The target is methylmalonyl-CoA mutase from Streptomyces, possibly just one domain of it.

Target sequence: MGVTGPIRVVVAKPGLDGHDRGAKVIARALRDAGMEVIYTGLHQTPEQIVDTAIQEDADAIGLSILSGAHNTLFARVLELLKERDAEDIKVFGGGIIPEDDIPPLKEKGVAAIFTPGATTASIVDWVNAHVRQPTGA

Starting minibinder: ERIERIVFTFRSGDNVIRFRRRVRDDEESLRRLRRRAELKVELARRDRGPIDEAAFQAAVDHAVRVARAQ

This is the structural model for those sequences.
């Protein structure tokens, strides 16, 4: 009971990635854990994703990227959040992301990257631990 | 500094802006809150048409005053 109100997460598949099963599975798992999830669907631009997160007062954005464009798409989302003075919104993601690409993405500001072996439970646990802000009580 | 979360819904006709933000009672946190409010109005105007920003900002300020009294 440390959090006033549920964590709100935008789950998105940016770019031309047409596969949404993994993103829907993650969205369901987050919802089952008591979070409010806005699933944007396929083919959203980084601009659309960030605008939605601001409009919905999301605490975090989760990007599911299997296209290989992860470096560009994460960077663009982070850049937009900086331009909008909205870096309080945490960015995490997953999909097929080579391990050598993970440290540079984290250095740019991605809070967590989950490889295909990560369980939905581990992602839920991470969000609860790192995105959920404790109450001031 | 004790403003932890502001939650309200602003309605004007068919236009609805929901606002849920964690804030602290200091100048920087309140400045960022107002900046976010400006951005939400900008996006609402783009997507849904005219909206009275002064009324929305007054609603934000009222919510801050209510939170301070808690």
């Amino acid at each position: 009971m440390g959090v006033t109100g549920p964590i709100r997460v935008v789950v998105a598949k940016p770019g031309l990635d047409g596969h949404d099963r993994g993103a829907k599975v993650i969205a369901r798992a987050l919802r089952d854990a008591g979070m409010e999830v806005i699933y944007t669907g396929l083919h959203q631009t980084p601009e659309q994703i960030v605008d939605t997160a601001i409009q919905e007062d999301a605490d975090a954005i989760g990007l599911s990227i299997l296209s290989g464009a992860h470096n560009t798409l994460f960077a663009r989302v982070l850049e937009l959040l900086k331009e909008r003075d909205a870096e309080d919104i945490k960015v995490f993601g997953g999909g097929i992301i080579p391990e050598d690409d993970i440290p540079p993405l984290k250095e740019k500001g991605v809070a967590a990257i989950f490889t295909p072996g990560a369980t939905t439970a581990s992602i839920v646990d991470w969000v609860n631990a790192h995105v959920r802000q404790p109450t001031g009580a | 500094e004790r403003i932890e979360r502001i939650v309200f819904t602003f309605r004007s006709g068919d236009n609805v802006i929901r606002f849920r933000r964690r804030v602290r009672d200091d100048e920087e946190s309140l400045r960022r809150l107002r900046r976010r409010a400006e951005l939400k109005v900008e996006l609402a105007r783009r997507d849904r048409g005219p909206i009275d920003e002064a009324a929305f900002q007054a609603a934000v300020d009222h919510a801050v005053r209510v939170a301070r009294a808690q």

Nothing here is measured: structures and binding effects alike are computational predictions.

The first mutant is R18T+R22D+A44I+R45A. On the binder's second strand, R18 grazes target Q55 and D57, and R22 grazes target T135; A44 and R45, on its first helix, have no steady contact. According to the structural model, the combination increases binding, and it becomes the baseline. D22 forms a salt bridge with target R132, despite lying near target D59, and I44 packs against target Q55. T18 and A45 contribute little or no contact. Both new interactions plausibly help, though this mutant cannot separate them.

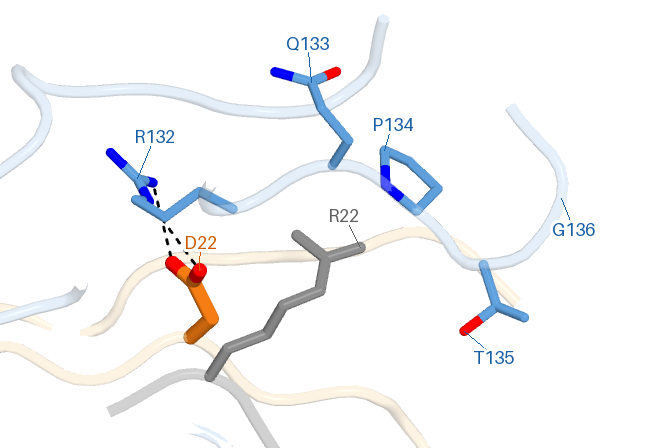
R22D near target R132 and T135, with the old side chain gray, the new one orange and target residues blue. Only one of the repeated predictions is pictured each time, with dashes for its possible hydrogen bonds; the discussion ignores those that don't recur across predictions.

Next is I3V+R20Q+D22E+R35H. Binder I3 has no steady contact, R20 and D22 form salt bridges with target D57 and R132 respectively, and R35 brushes target D85. The predicted grip loosens. Q20 keeps the packing and backbone hydrogen bond, V3 skims the target's N-terminus, and H35 engages target R84 and D85. Both salt bridges are gone, however, which is the likely cost.

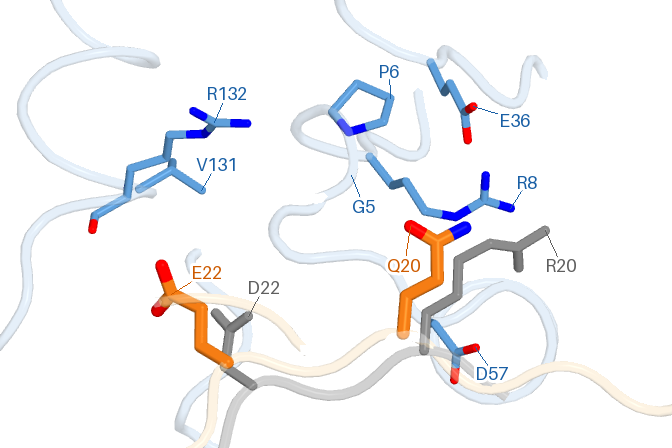
R20Q and D22E, with target R8, D57 and R132.

The binder is altered by K40H, replacing a helix lysine that hydrogen-bonds to the backbone of target Q55 and pairs with target D57. Its modelled grip is greatly loosened, and no reliable binding arrangement emerges. Histidine is shorter and mostly neutral, so it probably cannot supply lysine's reach or charge.

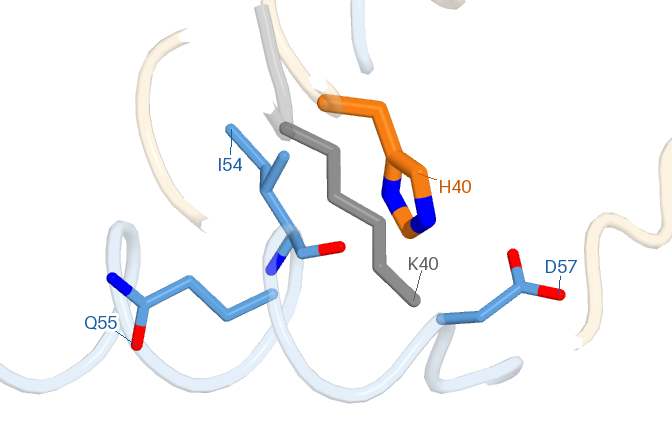
K40H beside target I54, Q55 and D57.

R20L replaces the arginine that lies against target R8 and D57, holding the latter by a salt bridge and a backbone hydrogen bond. In the model, binding decreases sharply, and the binder cannot be placed with confidence. A branched hydrocarbon presumably suits this charged patch poorly.

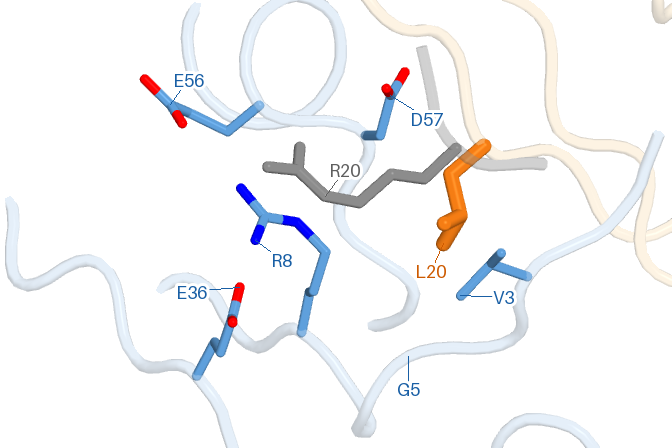
R20L with target R8, E56 and D57.

R21I removes the neighbouring binder arginine, which forms a salt bridge with target D88. The computed grip neither tightens nor loosens appreciably, so the baseline stays. I21 has no steady partner, but binder I3 now rests on target R132 and Q133, and binder R5 gains a backbone hydrogen bond to target T4. Either these compensate or the bridge is worth little.

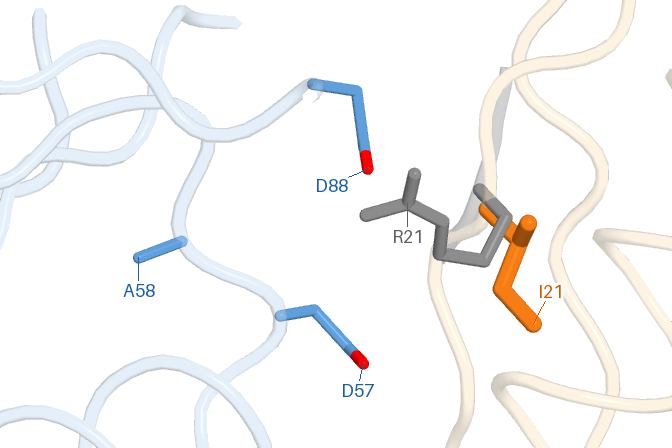
R21I near target D57, A58 and D88.

N15Q lengthens a second-strand side chain that has no steady target contact. The predicted grip is thereby tightened, and the edit joins the baseline. Q15 makes no lasting contact either, but elsewhere binder I3 and R24 engage target Q133, and binder R36 hydrogen-bonds to the backbone of target D85. The benefit looks indirect, perhaps a small shift in how the binder sits.

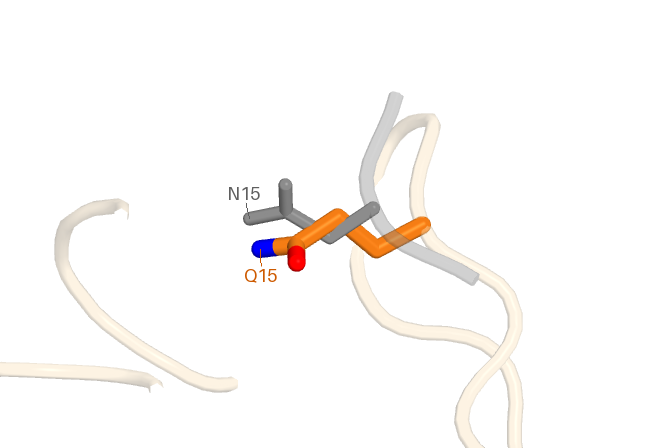
N15Q, with no target residue close enough to draw.

D22R restores the original arginine in place of the aspartate paired with target R132. According to the model, binding decreases greatly. R22 still lies against R132, but the salt bridge is gone, as are the binder's contacts from I3 and R24 to target Q133. This isolated edit suggests that negative charge at position 22 matters, even with target D59 nearby.

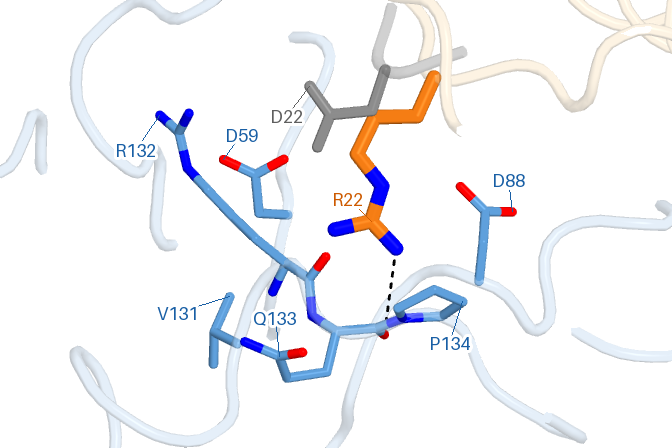
D22R among target D59, R132 and Q133.

In R2P+R5Q+V7L+R21K, binder R2 starts out grazing target M1, and V7 has no steady contact. R5 pairs with target D59 and touches target P6 and R132, while R21 pairs with target D88. This mutant's predicted grip loosens. K21 keeps its bridge, P2 and L7 make no steady contact, and Q5 hydrogen-bonds to target T4. Binder R20 also switches its salt bridge from target D57 to D59, so a rearranged charge network may be responsible.

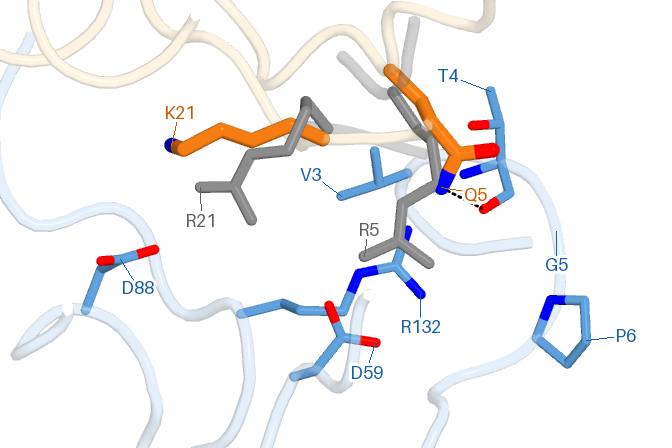
R5Q and R21K, with target T4, D59 and D88.

R36L changes a helix arginine that hydrogen-bonds to the backbone of target D85, rests on target A86 and pairs with target D88. The modelled grip is much loosened. Leucine retains only the A86 contact, and binder R20 loses its bridge to target D57. Packing alone seems insufficient on this acidic loop.

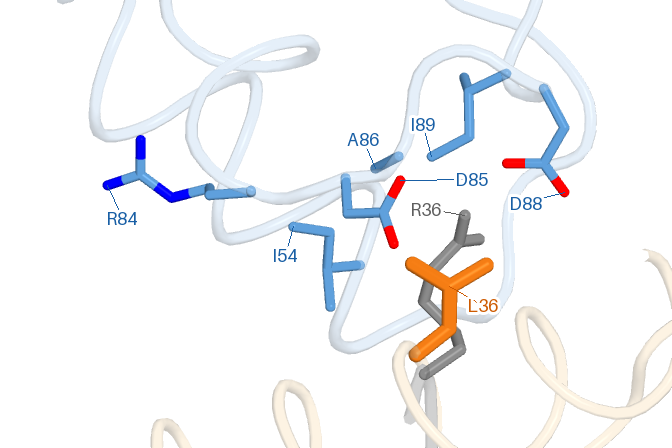
R36L facing target D85, A86 and D88.

The next mutant is I3Y+R32G+R36H+L43M. Binder I3 lies on target Q133 and P134, R32 has no steady partner, R36 holds the acidic loop, and L43 sits against target D51, I54 and Q55. Predicted binding drops steeply, leaving no trustworthy complex to inspect. Losing R36 is a reasonable suspect given R36L, and glycine may also destabilize the helix.

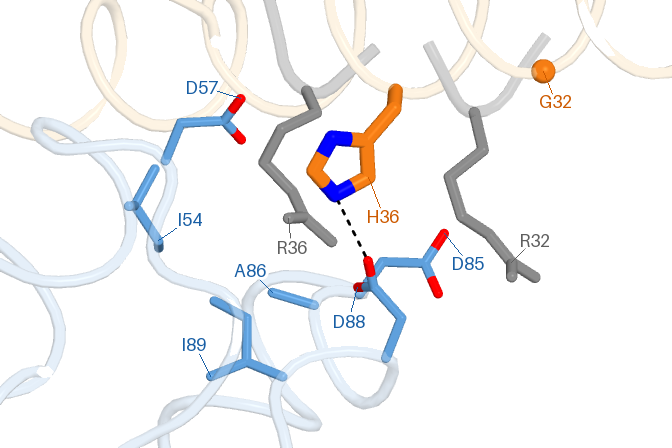
R36H and R32G near target D85, A86 and D88.

I6Y edits a position on the binder's first strand with no steady target contact. The computed grip loosens greatly. Y6 does not engage the target either, yet the binder loses contacts to target Q133 and the bridge from its R20 to target D57. The bulky ring may disturb the binder's own packing, though the contacts cannot establish that.

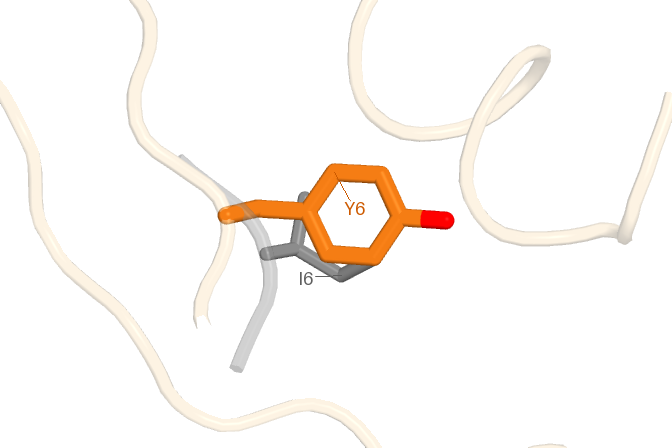
I6Y, with no target residue within drawing range.

E1V alters the binder's first residue, which only brushes target P134 and T135. The expected grip is loosened. V1 has no steady contact; binder R36 gains packing on target I89, but the contacts to target Q133 and binder R20's salt bridge disappear. Why a terminal edit does this is unclear.

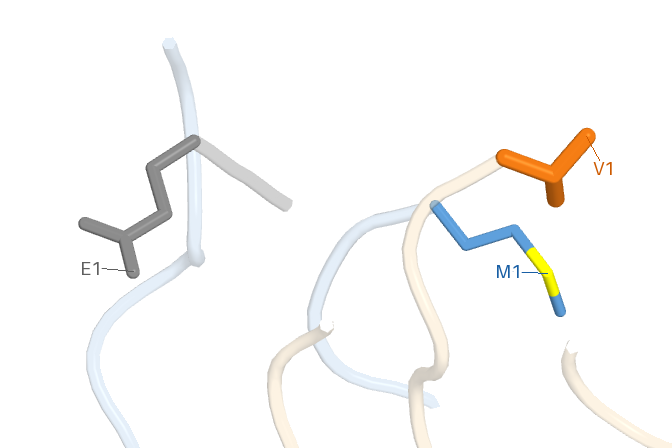
E1V near target M1, with the old binder laid onto the new pose.

I3V+E4A+I6Q+F19L mostly edits the periphery: binder I3 rests on target Q133 and P134, F19 grazes target D57, and E4 and I6 have no steady contact. The model has binding decrease. V3 keeps P134 and adds a backbone hydrogen bond to target R132, while the others touch lightly or not at all. These contacts do not explain the loss, though the binder's sheet may be less well supported.

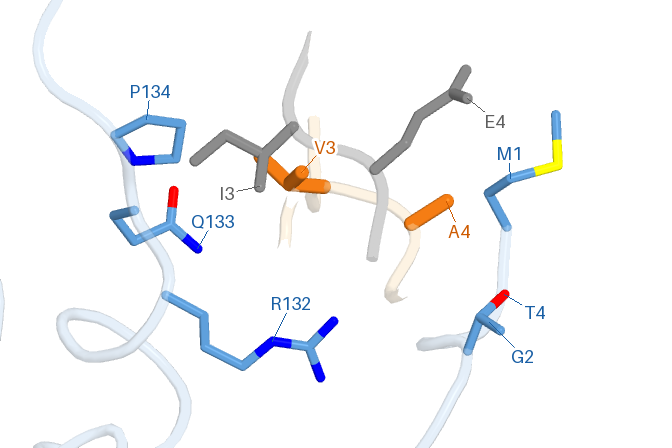
I3V and E4A, with target T4, R132 and P134.

V23A trims a second-strand residue with no steady target contact. The predicted grip tightens, making this the new baseline. A23 has no lasting contact either, but binder R21 gains a hydrogen bond to the backbone of target A58, while binder I3 and R24 release target Q133. The smaller side chain may let the strand settle differently, and the Q133 contacts appear dispensable.

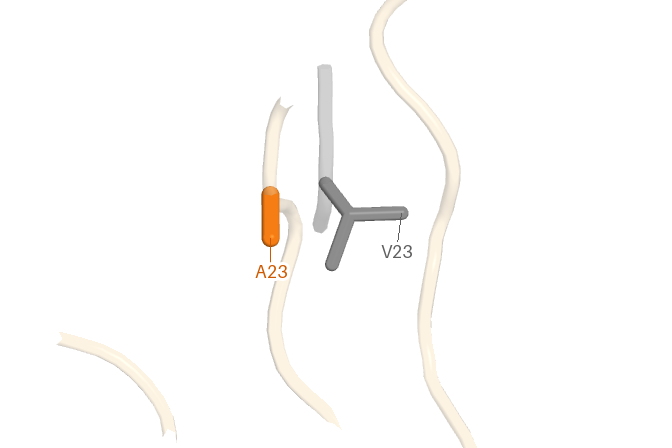
V23A, with no target residue near enough to show.

The binder is next altered by I3H+R21F+D22R+D47P. Its I3 brushes target P134, R21 holds target A58 and D88, D22 pairs with target R132, and D47 hydrogen-bonds to target Q55. The modelled grip is greatly loosened. H3 packs against P134 and R22 finds target D59, but the old interactions at binder positions 21, 22 and 47 vanish. D22R was already costly alone, and proline may distort the helix.

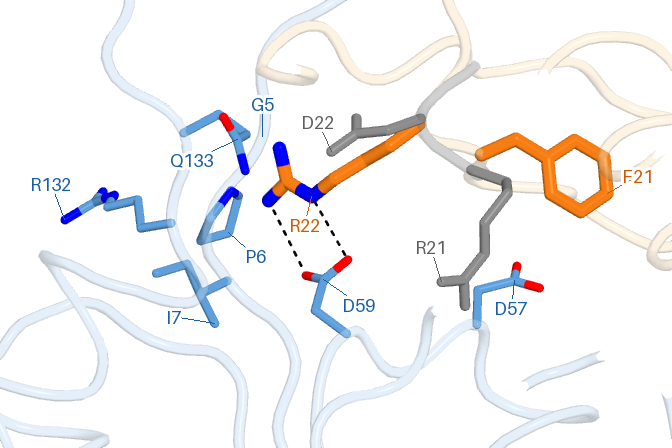
D22R and R21F near target D57, D59 and R132.

R5H+R32Y+K40T+L43H replaces binder residues that form salt bridges with target D59, D85 and D57, respectively, plus the leucine on target I54. According to the model, binding decreases greatly, with no dependable placement of the binder. Stripping positive charge opposite an acidic surface is a likely cause, consistent with K40H, but no single edit can be blamed.

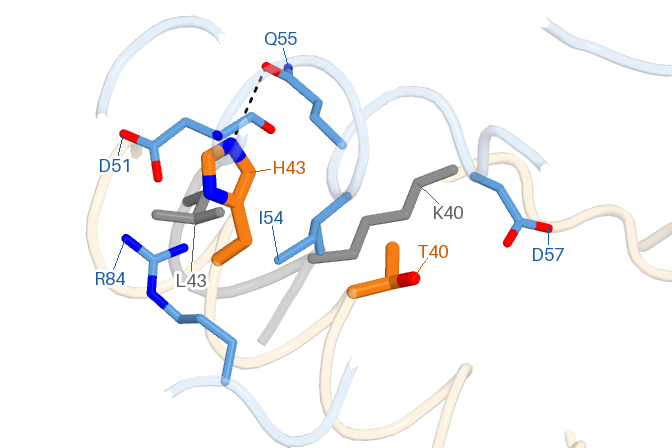
L43H and K40T, with target D51, I54, Q55 and D57.

In T18R+R20K+L39W+L43Y, binder T18 starts out grazing target D57, R20 is anchored to it, and L39 and L43 both lie against target I54. The predicted grip loosens drastically, and the binding geometry is uncertain. Large aromatics may crowd the space that leucines fit, and lysine may not reproduce arginine's interactions.

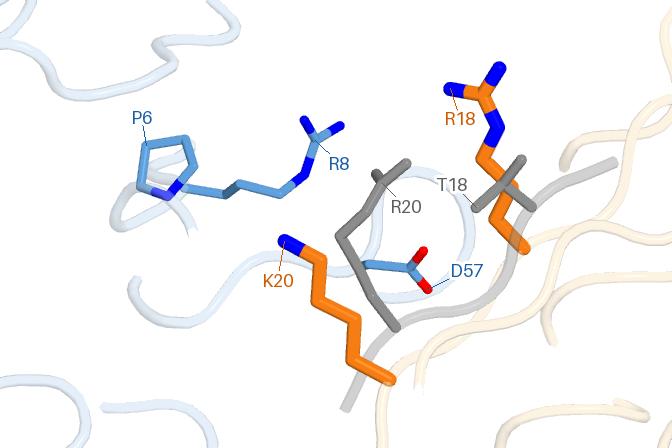
R20K and T18R near target P6, R8 and D57, with the mutant laid onto the earlier design's pose.

The best design overall is N15Q+R18T+R22D+V23A+A44I+R45A, which has a confidently modelled interface and is predicted to bind far better than the start.

Final sequence: ERIERIVFTFRSGDQVITFRRDARDDEESLRRLRRRAELKVELIARDRGPIDEAAFQAAVDHAVRVARAQ

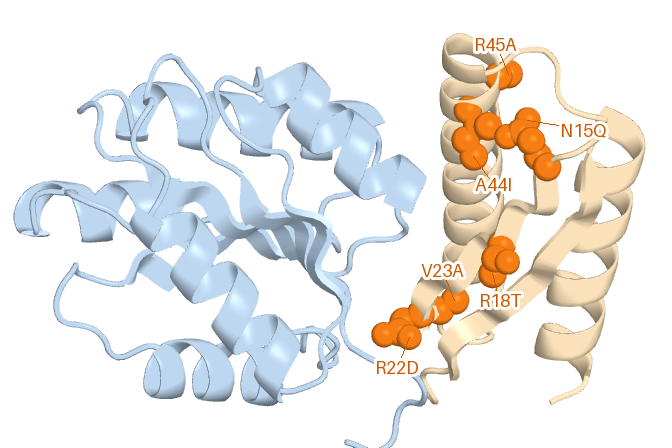
The final complex, with the target pale blue, the binder pale orange and side chains that differ from the start as orange spheres.

For this target, the predictions favor long, positively charged side chains facing its acidic loops. The clearest cases are binder R20 and K40 at target D57, and binder R36 at target D85 and D88. Binder R5, R21, R32, R35 and R46 add further salt bridges, although R21 can be replaced at little predicted cost. Target R132 calls for the opposite charge, with aspartate favored at binder position 22. Around target I54 and Q55, the preferred design uses medium-sized aliphatic residues, binder L39, L43 and I44, alongside a hydrogen bond from its D47.

The predictions argue against uncharged replacements at binder positions 20, 36 and 40, arginine at 22 and, less certainly, aromatics at 39 and 43. Positions with little or no target contact count too: the models favor Q15 and A23, and keeping E1 and I6.